The target is a PadR family transcriptional regulator.

Target sequence: MLEQREKIATNIRKGVLEYCVLGSLANDDKYGLELAEELTKRHLTAGEGSLYPLLARMKTAGLVETRWEEGGAGRKRKYYSITERGRLMLKEFRSVWAEITTQVDELLGGQHGQGH

Starting minibinder sequence: SEIADRFRKFILENFPIFRSDPEGLQLLVDMAEGAALYALDKAEKEGMNREEALALLRKLGEDMRDSLYKPMGMSDEEIEAFNEFFIEAYFLFQ

Predicted starting complex, target first:
Amino acid sequence: MLEQREKIATNIRKGVLEYCVLGSLANDDKYGLELAEELTKRHLTAGEGSLYPLLARMKTAGLVETRWEEGGAGRKRKYYSITERGRLMLKEFRSVWAEITTQVDELLGGQHGQGH
Amino acid sequence: SEIADRFRKFILENFPIFRSDPEGLQLLVDMAEGAALYALDKAEKEGMNREEALALLRKLGEDMRDSLYKPMGMSDEEIEAFNEFFIEAYFLFQ
């Protein structure tokens, strides 16, 4: 039971993680630890081992970019920021997600209180 | 960056399939750099000793096996060799 629940959640998270990254970065530029901590706090990632391959692919796709900034104590940190292309992709995701969740809810027998 | 340059050199020297795949090479370099920097930042924030930091890097390397290394076509031997080099990132930023 708990194993099946976790498998379902993991599959759903895989499908949305890219857009959750974009949403987090749309609020503020972040370095890797900050980004990982926010996603973990929100239960949007199952582990850090999938985040860094995803970030590398998102950079290649032009959805995010990186820069080096001087950190406290002189150690540089690699910050991620959302690009204009990333913002357009996030906007499209919000629309698609609203449509999909509505149809899934209706299919699962969800004629309940959402009216008008 | 110095970490990225060290990973690039190691990959080109040890994994010939990337000598003709600059996009795959850059992807692996970017991932390795990001994961290593994450581990170093986390070790610093949590006050990890050397053994704890190396264990974190080892776990990250293993966690990336299915999400990155296998889809890129790396053999088990290549994955082991890369992950042994990956944990040396701890010493590269000393």

Every structure and binding effect described here is a computed prediction, not a measurement.

Problem: How would you characterise the impact of the binder replacements D30->Q and M31->L on the bound state?

Solution: The predicted bound state is greatly destabilised. In the parent sequence, the best design so far, both residues sit on helix 2, where D30 forms a salt bridge with target K59 and M31 rests against target Y52 and P53. The mutant cannot be placed reliably on the target. Losing the charge pair is a plausible cause, although L31 may contribute.

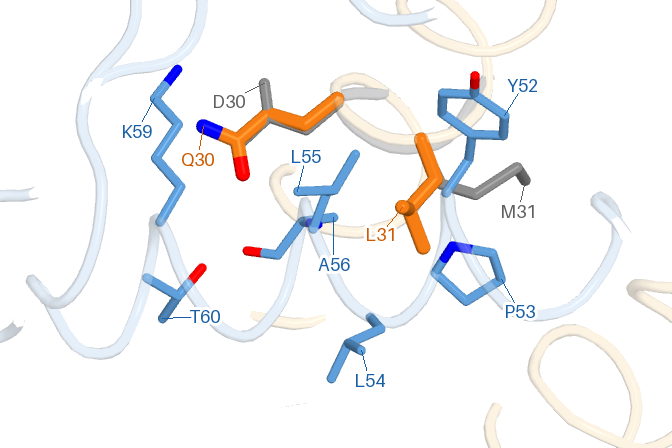
D30->Q and M31->L, laid onto the parent's pose near target Y52, P53 and K59, with old side chains gray, new ones orange and target residues blue. Each close-up shows one of several predicted models, with close polar atoms joined by dashes; the text counts only contacts that most of the models share.

Problem: Do D30->E and Y38->Q together weaken or strengthen the binder's grip?

Solution: They sharply weaken the predicted grip. Binder Y38, on helix 2, lies against target L33, A36, E48 and Y52 and hydrogen-bonds to E48. The mutant has no dependable bound arrangement. Glutamate keeps the charge at position 30, so its extra length, the missing ring at 38, or both may be responsible.

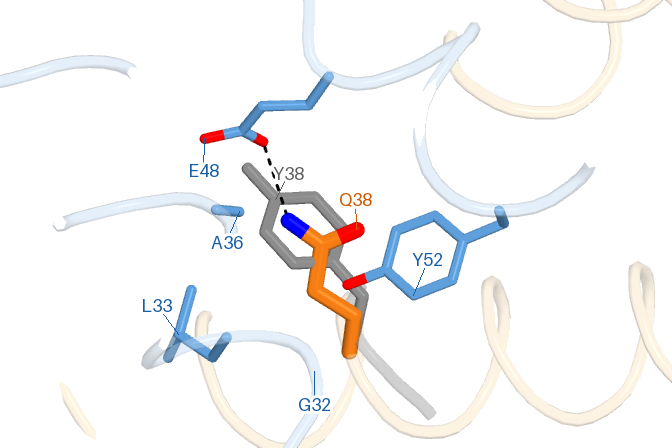
Y38->Q beside target L33, A36, E48 and Y52.

Problem: What change in predicted affinity results from L40->D and D41->A?

Solution: Predicted affinity falls. On helix 2, binder D41 forms salt bridges with target R75 and R77 and touches target Y31 and L33; alanine keeps only L33. Binder D40 now pairs with R75, which leucine only grazed, and binder D63 gains a hydrogen bond to the backbone of target G49. These gains apparently cannot make up for an acid that reaches both arginines.

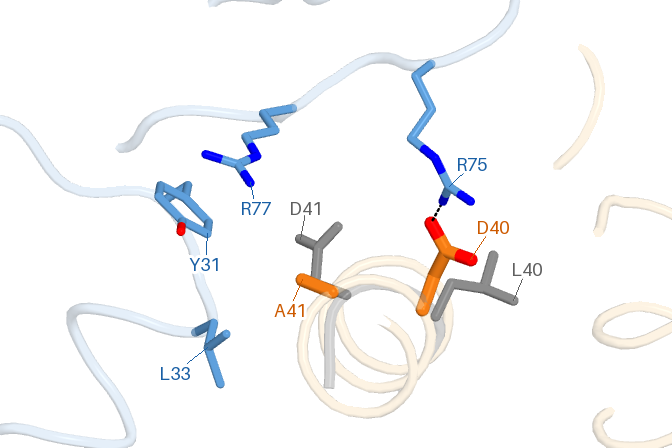
L40->D and D41->A beside target Y31, L33, R75 and R77.

Problem: Do L27->P and K45->E compromise recognition of the target?

Solution: Yes, predicted recognition is badly compromised. Binder L27 nestles against target A56 and R57, whereas proline only brushes target A56 and T60 and may distort helix 2. Further along that helix, K45->E turns a salt bridge with target E37 into a close meeting of negative charges. Either replacement could account for the loss.

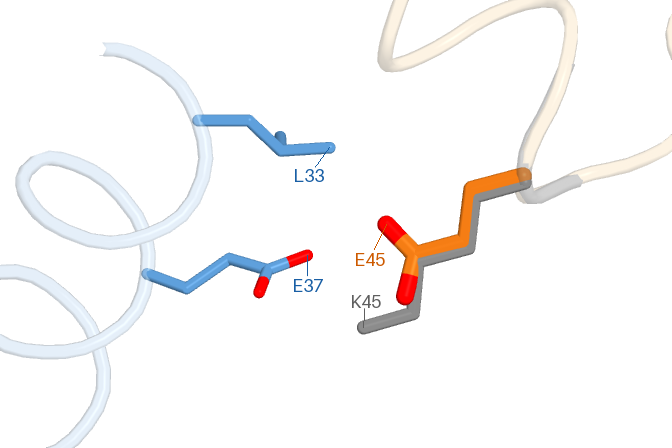
K45->E beside target L33 and E37.

Problem: Would D30->Q alone strengthen how the binder grips the target?

Solution: No, the modelled grip is far weaker. Neutral glutamine gives up the salt bridge and merely skims target A56, K59 and K78. This replacement is therefore damaging even without M31->L, probably because the parent sequence relies on a negative charge here.

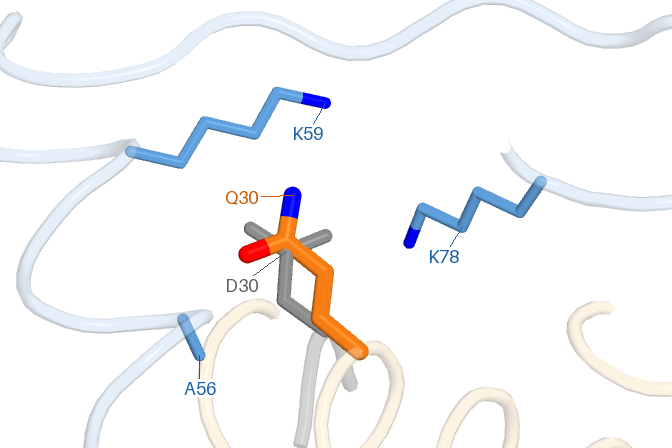
D30->Q beside target A56, K59 and K78.

Problem: Can you tell whether D30->Y compromises binding?

Solution: Yes, predicted binding is severely compromised, and no trustworthy bound structure emerges. Tyrosine is bulky and cannot reproduce the salt bridge to target K59. Every mutant at binder position 30 fares poorly, suggesting that a short acid suits it in this parent sequence.

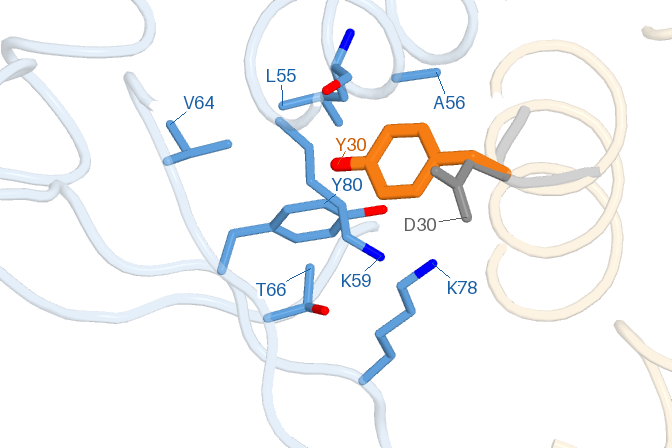
D30->Y, laid onto the parent's pose near target A56, K59, K78 and Y80.

Problem: How do S1->Q and L27->V affect the bound state?

Solution: Its predicted stability is essentially unaltered. At the binder's N terminus, contact with target W68 becomes faint, and the shorter valine only grazes target A56, R57 and T60. Binder E23 gains contact with T60, which may compensate. The starting design remains the parent sequence.

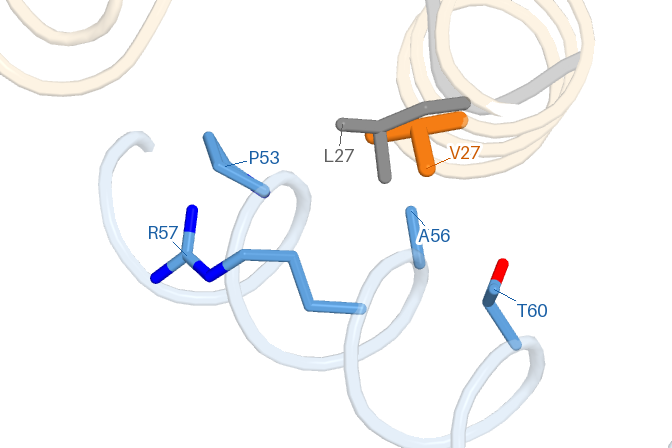
L27->V beside target P53, A56, R57 and T60.

Problem: Do M31->F and Y38->H weaken or strengthen the binder's grip?

Solution: They strengthen the predicted grip, and both enter the parent sequence. Binder F31 covers target Y52 and P53, as methionine did. Binder H38 loses target A36 but keeps L33, E48 and Y52, and now hydrogen-bonds to Y52 as well as E48. Nearby, binder K42 gains a salt bridge with target E48, while binder K45 leaves target L33. A smaller ring with two nitrogens may suit this polar patch, but neither replacement can be credited alone.

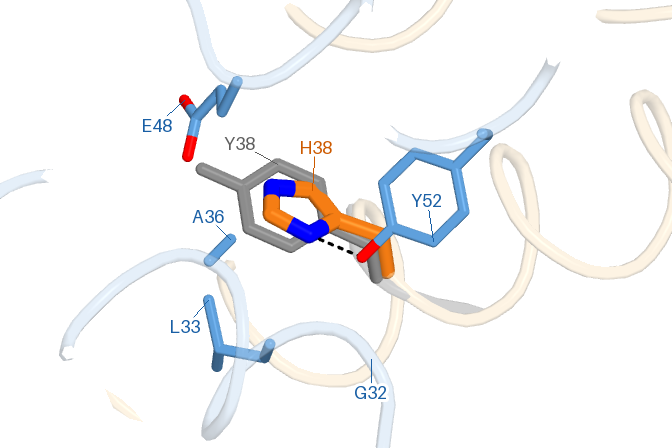
Y38->H beside target L33, A36, E48 and Y52.

Problem: How does predicted affinity change with D41->S?

Solution: Predicted affinity falls steeply. Serine still touches target L33 but loses target Y31 and the salt bridges to R75 and R77. Binder A35 also parts from target Y52. A small polar group seems a poor substitute for a negative charge beside these arginines.

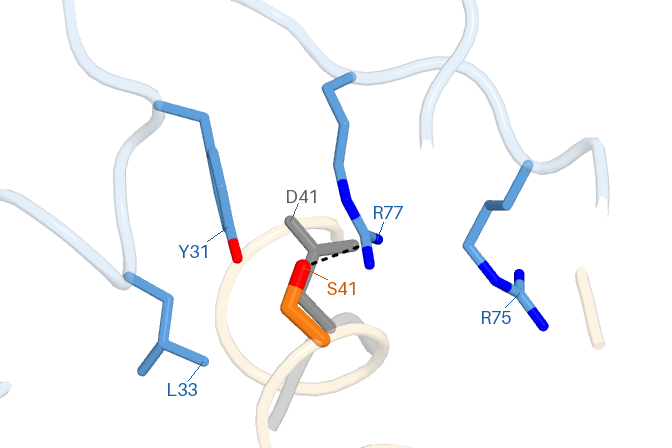
D41->S beside target Y31, L33, R75 and R77.

Problem: Does K42->I compromise recognition of the target?

Solution: Yes, computed recognition suffers heavily. Isoleucine at this helix 2 position preserves contact with target L33 but cannot pair with target E48. Binder A35 and L37 also lose touch with target Y52 and K78, respectively. Lysine probably serves twice here, offering its hydrocarbon stem to the leucine and its charged tip to the glutamate.

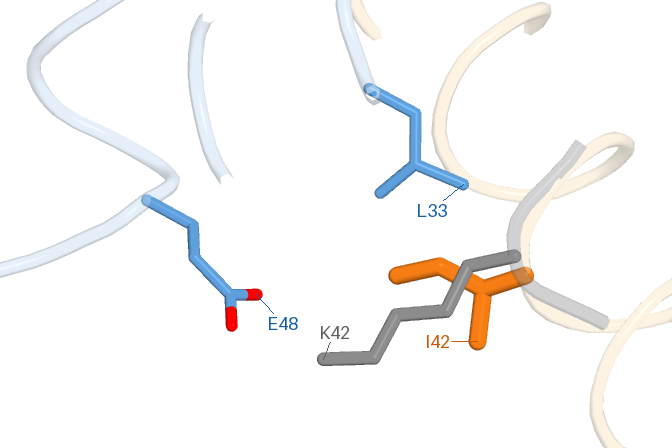
K42->I beside target L33 and E48.

Problem: Would F15->I and A89->V strengthen the binder's hold?

Solution: Yes, predicted binding strengthens, and both replacements join the parent sequence. Binder position 15 lies in a loop and 89 in helix 4, and neither makes lasting contact with the target before or after. The contacts do not explain this gain, though an effect on the binder's own fold is possible.

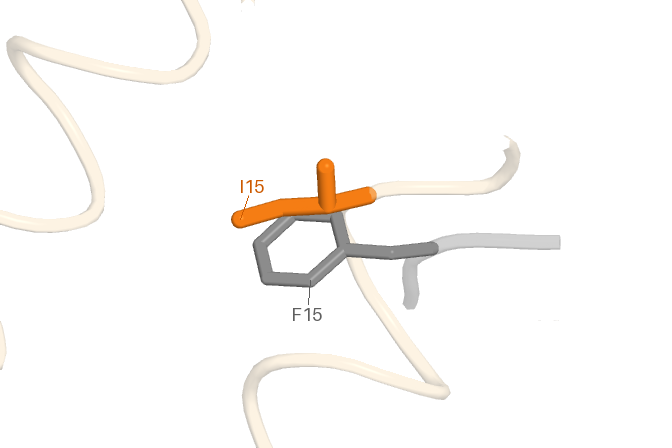
F15->I, with no target residue close enough to be drawn.

Problem: Can you tell whether F31->N compromises binding?

Solution: Predicted binding stays about the same. Asparagine meets target Y52 and P53, as phenylalanine does. On helix 3, binder L60 gains contact with target E48, and binder D63 touches target G49 and hydrogen-bonds to its backbone. Binder D30 loses target A56. The aromatic ring appears dispensable, but the parent sequence is unchanged.

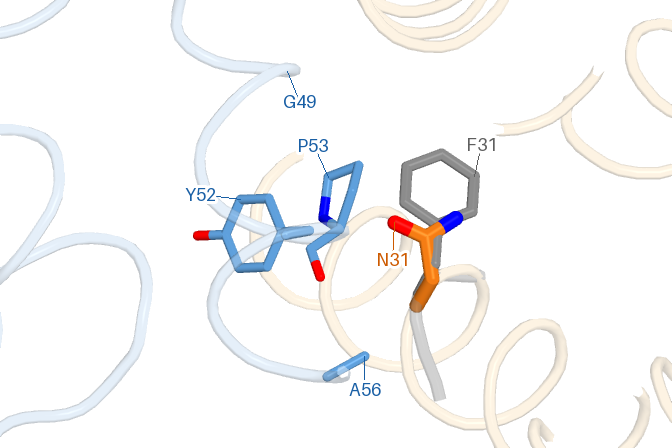
F31->N beside target G49, Y52, P53 and A56.

Problem: How would you characterise the impact of S1->N on the bound state?

Solution: The modelled bound state is about as stable as before. Serine and asparagine both lean on target W68, so the binder's terminus seems to accept either small polar side chain. The replacement is not carried forward.

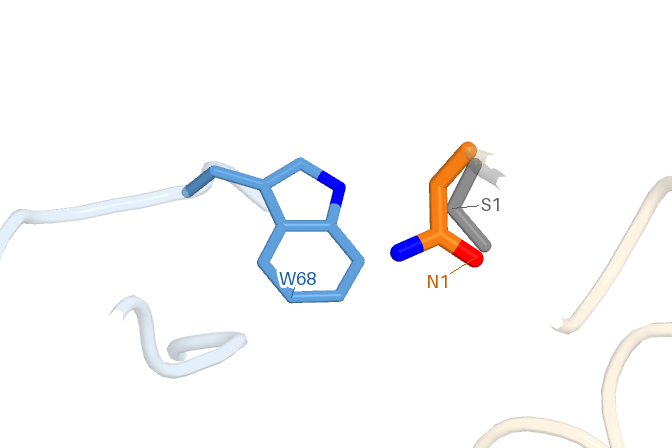
S1->N beside target W68.

Problem: Do S1->Y and L68->F weaken or strengthen the grip on the target?

Solution: Neither, the predicted grip is essentially unchanged. Binder Y1 reaches target K76 in addition to W68, while binder F68, in a loop, sits against target P53 just as leucine does. Larger rings at these loop positions bring no evident net benefit, and neither is kept.

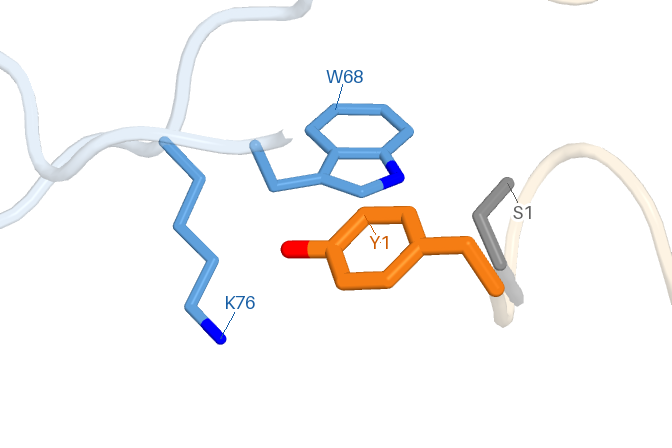
S1->Y beside target W68 and K76.

Problem: What happens to predicted affinity with D41->F and K45->T?

Solution: Predicted affinity drops sharply, and the mutant's placement on the target is uncertain. The replacements remove the acid that pairs with target R75 and R77 and the base that pairs with target E37. The loss at binder position 41 may suffice, judging from D41->S, but the share due to threonine is unknown.

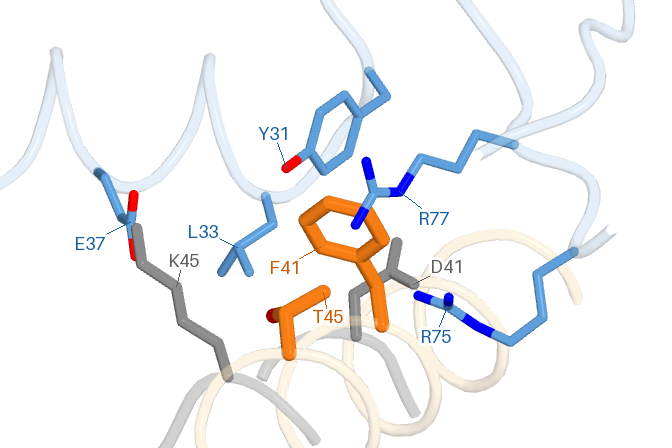
D41->F and K45->T, laid onto the parent's pose near target Y31, L33, E37, R75 and R77.

Problem: Does F31->A compromise recognition of the target?

Solution: No, predicted recognition improves, and alanine is kept. Binder A31 retains target P53 but loses Y52, and binder D30 loses target A56. In exchange, binder D63 settles against target G47 and hydrogen-bonds to the backbone of target E48 and G49. A smaller side chain may let helix 3 approach more closely. That would fit the mid-sized asparagine, which gains one of these hydrogen bonds without a clear benefit.

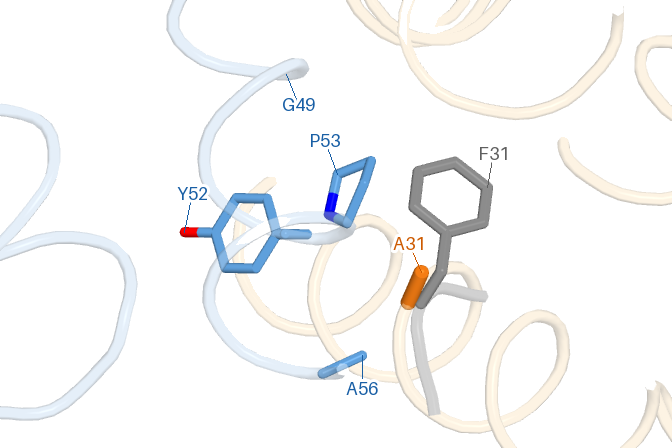
F31->A beside target G49, Y52, P53 and A56.

This mutant is the best design overall. It differs from the start by F15->I, M31->A, Y38->H and A89->V, and is predicted to bind far better, with a confidently modelled interface.

Final sequence: SEIADRFRKFILENIPIFRSDPEGLQLLVDAAEGAALHALDKAEKEGMNREEALALLRKLGEDMRDSLYKPMGMSDEEIEAFNEFFIEVYFLFQ

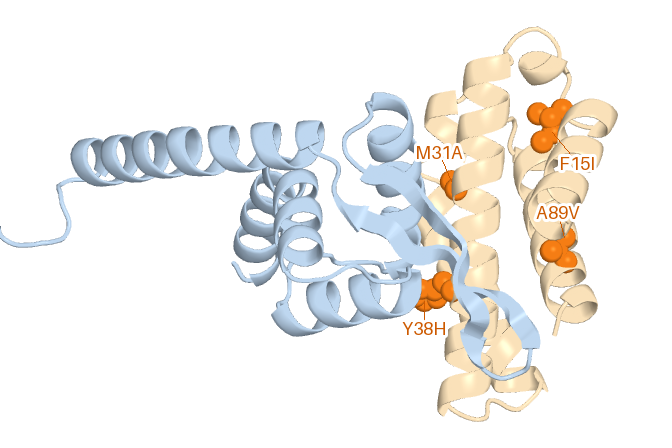
The final complex, with the target pale blue, the binder pale orange and side chains that differ from the start as orange spheres.

The predictions favour a binder whose helix 2 matches the target's charges. The clearest cases are aspartate at binder position 41, facing target R75 and R77, and lysine at 42, facing target E48. Binder E33, E44 and K45 add salt bridges to target K78, R75 and E37, respectively, though none is tested alone. Aspartate is also favoured at binder position 30, although its early salt bridge to target K59 is absent from the final interface.

For shape, the predictions favour alanine at binder position 31, against target P53, with binder D63 reaching the target backbone nearby. Histidine at 38 bonds to target E48 and Y52, though its benefit is seen only in a pair, as is that of binder I15 and V89 away from the interface. Binder positions 1 and 68 appear tolerant. The modelled results argue against neutralising binder positions 30, 41 or 42 and, less certainly because the replacements come in pairs, against proline at 27, glutamine at 38 or an acid at 45.